Side-chain changes in a nanobody against a bacterial methyltransferase domain protein

This site asks a binder to cover exposed leucine and valine side chains on a helix while also accommodating the aspartates, arginines and histidines around them. Burying a nonpolar group is usually favorable, whereas taking water away from a charged one is costly unless a partner replaces it. The target is a bacterial release factor glutamine methyltransferase N-terminal domain-containing protein, and the binder is a nanobody of 118 residues. All structures and binding effects here are computed predictions, and experiments might show something different.

Target sequence: MEPIARTIQLLATRITSEGFGDDSLDLLVIAHAARDLHVNEILVQVMVDDHEPEVARERAFAVVARTICAASDRHRTLEEPVERPLVTAC

Starting nanobody: EVQLVESGGGLVQPGRSLTLSCAASGFTVSNVAMGWYRQAPGKQRELVAAIYGDLTYYADSVKGRFTISRDNAKNSIYLQMNSLRPEDTALYYCAALVITGESNRYYWGQGTQVTVSS

Numbering runs sequentially along each chain and follows no antibody scheme. In the starting model, the binder's CDR2 residues Y52 and L55 lie along the target helix that carries L28, V29, H32 and R35. In CDR3, L97 and Y106 cover target L25 and D26, while I99, E102 and N104 reach the target's N-terminal helix. Binder L47 and Y57 meet target D23, and framework D60 hydrogen bonds to target H51. This design is the running best at the outset.

The first candidate is N104D, in CDR3. It leaves predicted binding essentially unchanged. The asparagine rests against target R6 and L10 and hydrogen bonds to T7. Aspartate keeps all of that, adding a salt bridge to R6 and a hydrogen bond to the T7 backbone. Backbone bonding to R6 shifts from binder E102 to T100 and S103, and framework Y37 meets target L25. The cost of desolvating a carboxylate may cancel these gains. N104 stays.

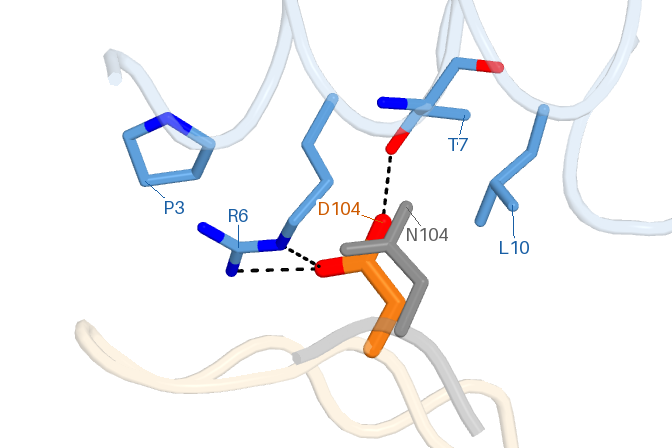
Binder change N104D, with the old side chain in gray, the new one in orange, and target P3, R6, T7 and L10 in blue. In every panel, a dashed line is a polar contact in that particular model; only those that persist from model to model count as bonds in the text.

The E102Q variant is expected to show binding on par with the running best. In CDR3, E102 forms a backbone hydrogen bond with target R6. Glutamine only grazes that arginine, but binder G101 picks up a backbone bond to it. The glutamate has no salt bridge to lose, which may be why its charge seems dispensable. The change is not kept.

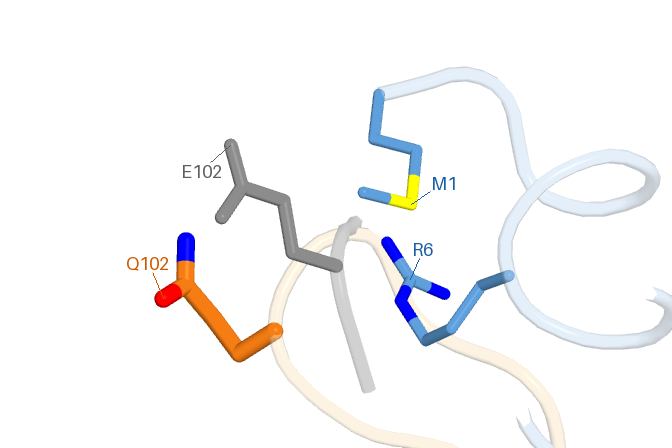
Binder change E102Q beside target M1 and R6.

After G35F, the binder is predicted to hold the target far more loosely than the running best does. G35, at the end of CDR1, makes only glancing contact with target L25. The phenylalanine variant cannot be placed reliably on the target, so its contacts are unknown. A plausible reading is that glycine leaves a hollow for L25 and the aromatic ring fills it. Glycine stays.

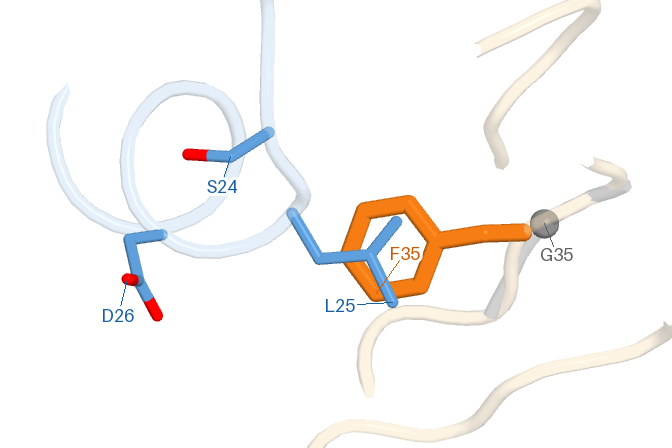
Binder change G35F, laid onto the earlier design's pose, with target S24, L25 and D26.

Let's talk about A33V, also in CDR1. It hurts predicted binding. The alanine methyl lightly brushes target L25 and V29, and with valine the model settles on no dependable arrangement. A larger nonpolar group might seem well matched to these neighbors, but valine branches right beside the backbone and may crowd the helix. The running best keeps A33.

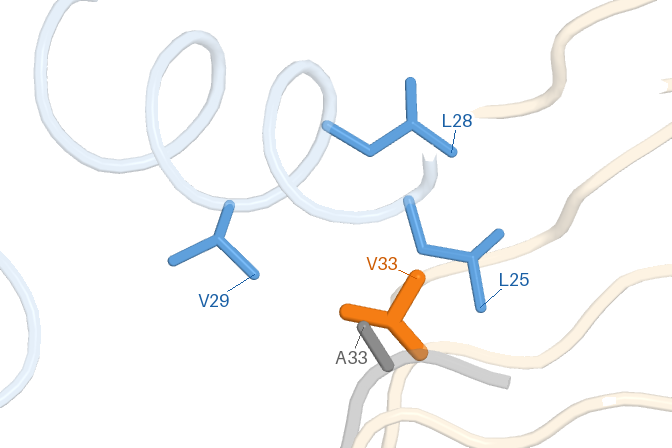
Binder change A33V with target L25, L28 and V29.

The G35V variant is predicted to show much weaker binding than the running best. The glycine's slight contact with target L25 gives way to a complex too uncertain to interpret. Valine is considerably smaller than phenylalanine, yet the penalty is again large, which suggests that even a modest, chemically compatible side chain has too little room here. The candidate is set aside.

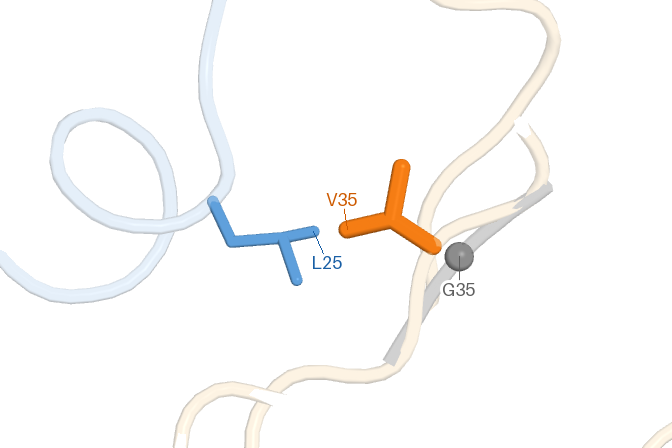
Binder change G35V, superimposed on the earlier design's pose, next to target L25.

After A50V, the modelled binder holds on more loosely than the running best does. Binder A50, in CDR2, sits just within reach of target L25 and L28. No trustworthy binding geometry emerges for valine, so crowding is only an inference. Together with binder A33 and G35, this alanine appears to form a low floor over which the target's leucines settle. A50 is retained.

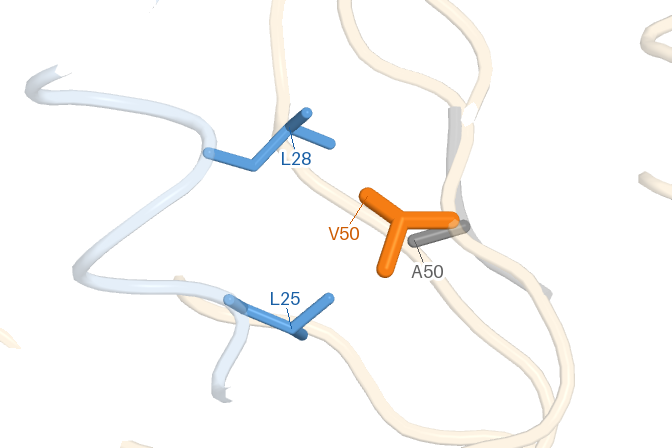
Binder change A50V, laid onto the earlier design's pose, with target L25 and L28.

Next comes Y106A, in CDR3. It weakens computed binding. The tyrosine lies against target L25 and D26, hydrogen bonds to the backbone of both, and also bonds to the D26 side chain. Alanine has neither the ring nor the hydroxyl, and the variant's position on the target is uncertain. Tyrosine probably suits this spot because it offers nonpolar cover and a polar partner near the start of a helix, where backbone groups are left unpaired. Y106 stays.

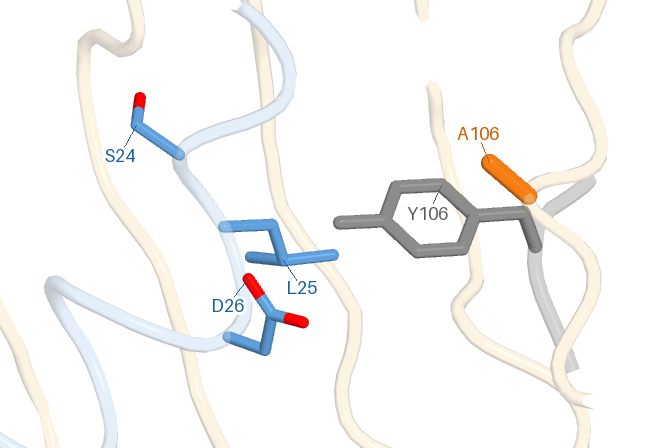
Binder change Y106A beside target S24, L25 and D26.

The Y52E variant is expected to bind more weakly than the running best. In CDR2, the Y52 ring spreads across target L28, V29 and H32, whereas glutamate only skims them. Binder Y37 gains contact with target L25, apparently without making up the difference. The likely cost is the exchange of a broad aromatic face for a charge beside a largely nonpolar patch. The tyrosine is kept.

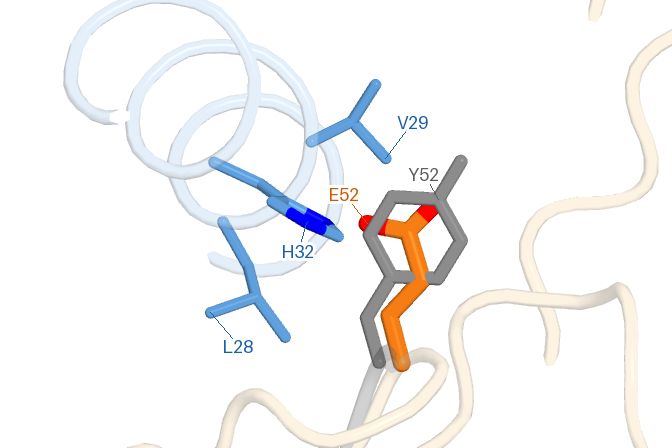
Binder change Y52E with target L28, V29 and H32.

After G35R, the binder's predicted grip is far looser than that of the running best. Where glycine just reaches target L25, arginine brings both length and charge, and the model finds no reliable way to dock it. Aromatic, branched and charged replacements all fare badly, so the common cause is probably lack of space, although an effect on the nanobody's own fold is also possible. G35 remains.

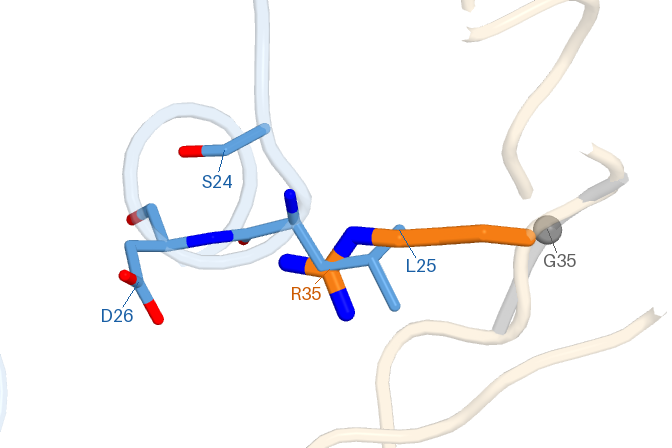
Binder change G35R, superimposed on the earlier design's pose, with target S24, L25 and D26.

Let's talk about Y57K, in CDR2. It helps predicted binding. Tyrosine touches target D23 and hydrogen bonds to it. Lysine still lies against D23, but forms salt bridges with target D23 and D50 and a hydrogen bond to the backbone of target V48. Elsewhere, binder Y37 gains contact with target L25, and binder N104 loses target L10. A flexible cation seems to suit these acidic loops well enough to outweigh the like charge of nearby target R57. This candidate becomes the running best.

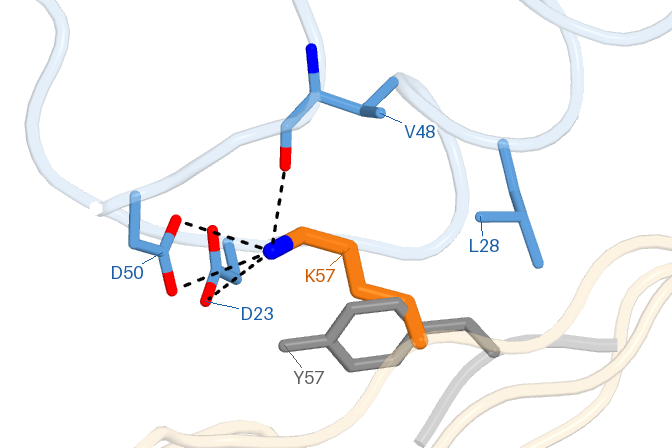
Binder change Y57K among target D23, L28, V48 and D50.

The Y106D variant is predicted to show weaker binding than the running best, which now carries K57. The tyrosine's packing and hydrogen bonds at target L25 and D26 disappear, and aspartate finds no lasting contact. Binder Y37 also leaves L25, while N104 regains target L10. Repulsion from D26 could contribute, but neutral alanine also fares worse here, so loss of the tyrosine is the simpler explanation. The change is dropped.

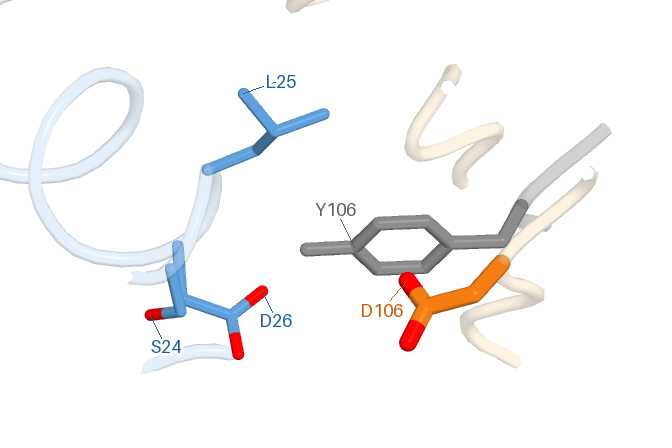
Binder change Y106D beside target S24, L25 and D26.

After L55S, the binder is expected to hold on about as tightly as the running best does. This CDR2 leucine lies over target L28, A31, H32 and R35, and serine trades that coverage for a hydrogen bond to H32. Binder K57 loses its salt bridge to target D50, while N104 recovers target L10. The new bond may offset the losses, or the leucine may contribute less than its reach suggests. L55 stays.

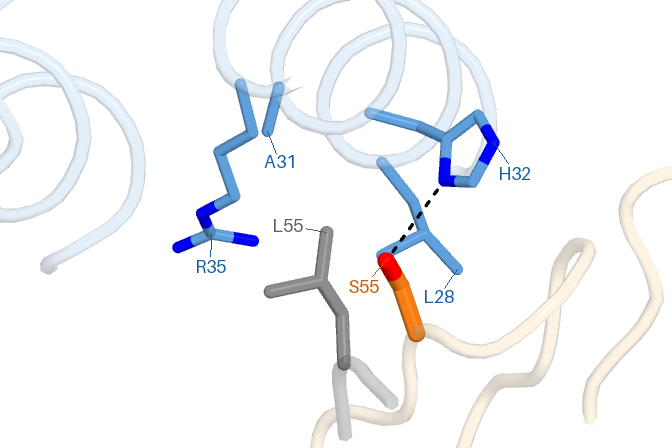
Binder change L55S with target L28, A31, H32 and R35.

Consider G53Y, also in CDR2. It strengthens predicted binding. Glycine has no persistent contact with the target, while the tyrosine ring settles against target H32. In addition, binder A33 now sits firmly against target L25, G101 forms a backbone hydrogen bond with target R6, and N104 meets target L10. This glycine apparently borders open space, where a ring can extend the interface and perhaps improve the seating of other loops. Y53 joins K57 in the running best.

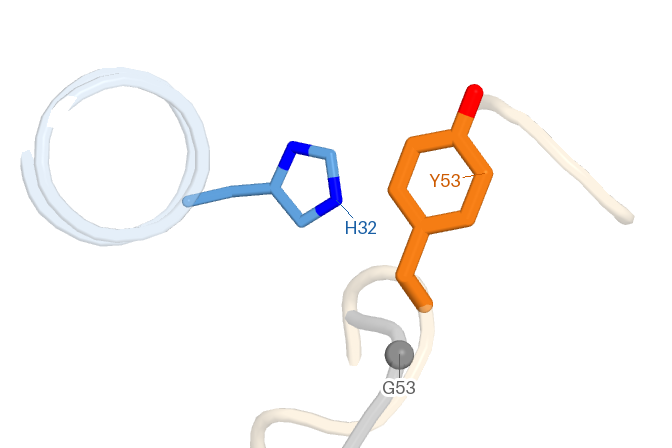
Binder change G53Y next to target H32.

The G101D variant is expected to show stronger binding than the running best. In CDR3, glycine and aspartate alike make a backbone hydrogen bond with target R6. Farther away, binder K57 gains contact with target L28 and loses its bond to the V48 backbone. These contacts do not clearly explain the gain. Aspartate might restrain the loop or be attracted to the arginine at a distance, but no salt bridge appears. D101 is carried forward.

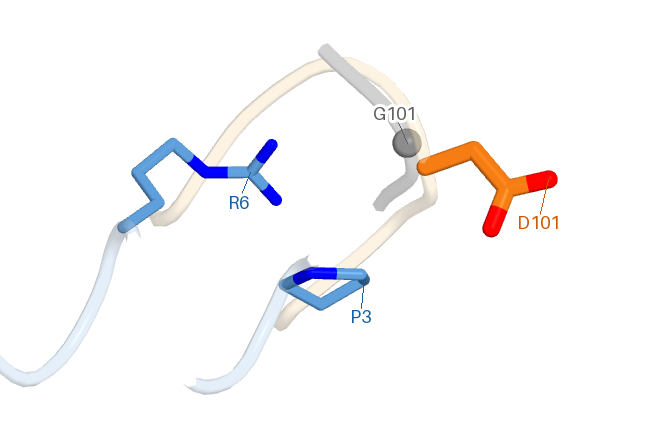
Binder change G101D with target P3 and R6.

After D54F, the modelled binder holds the target about as tightly as the running best does. The CDR2 aspartate only brushes target H32, and phenylalanine makes no consistent contact. Although it adjoins Y53, this position probably faces mostly toward solvent, leaving a ring with little to cover. D54 is retained.

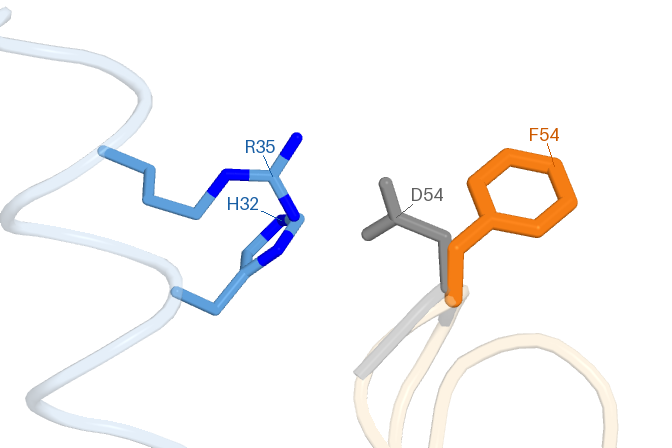
Binder change D54F with target H32 and R35.

Let's talk about E102Q again, now with D101 beside it in CDR3. It makes no appreciable difference to predicted binding. Glutamate and glutamine both sit at the fringe of target R6, which fits the earlier inference that this charge does little at the interface. E102 stays.

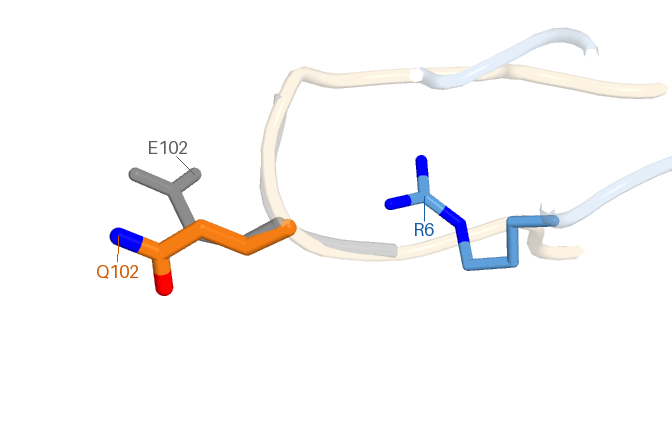
Binder change E102Q next to target R6.

The best design in the series combines Y57K, G53Y and G101D. It is predicted to bind far better than the starting nanobody, and its interface is modelled with confidence.

Final sequence: EVQLVESGGGLVQPGRSLTLSCAASGFTVSNVAMGWYRQAPGKQRELVAAIYYDLTKYADSVKGRFTISRDNAKNSIYLQMNSLRPEDTALYYCAALVITDESNRYYWGQGTQVTVSS

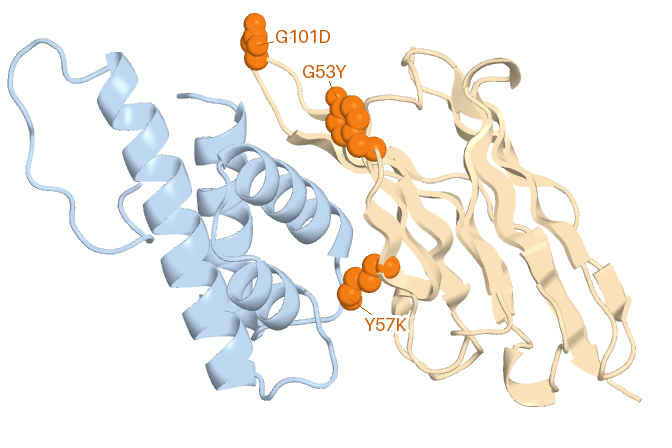
The whole final complex, with the target in pale blue, the binder in pale orange, and the side chains from G53Y, Y57K and G101D as orange spheres.

The predictions favor a binder that leaves room for target L25 and surrounds its helix with larger side chains. That means glycine at binder position 35 and alanine at 33 and 50, with Y106 at target L25 and D26, Y52 across target L28, V29 and H32, and Y53 against H32. Binder Y37, L97 and I99 also touch this helix in the final model, and D60 bonds to target H51, although no candidate tests their importance.

Around that center, the predictions favor lysine at binder position 57, which in the final model lies against target L28 and pairs with target D50, though no longer with D23. They also favor aspartate at 101, in a CDR3 stretch that holds target R6 largely through backbone hydrogen bonds. Binder positions 54, 55, 102 and 104 tolerate the replacements tried, with no clear gain. The changes to avoid are added bulk at 33, 50 and above all 35, and replacement of the tyrosines at 52 and 106 with side chains that give up their broad contact with the helix.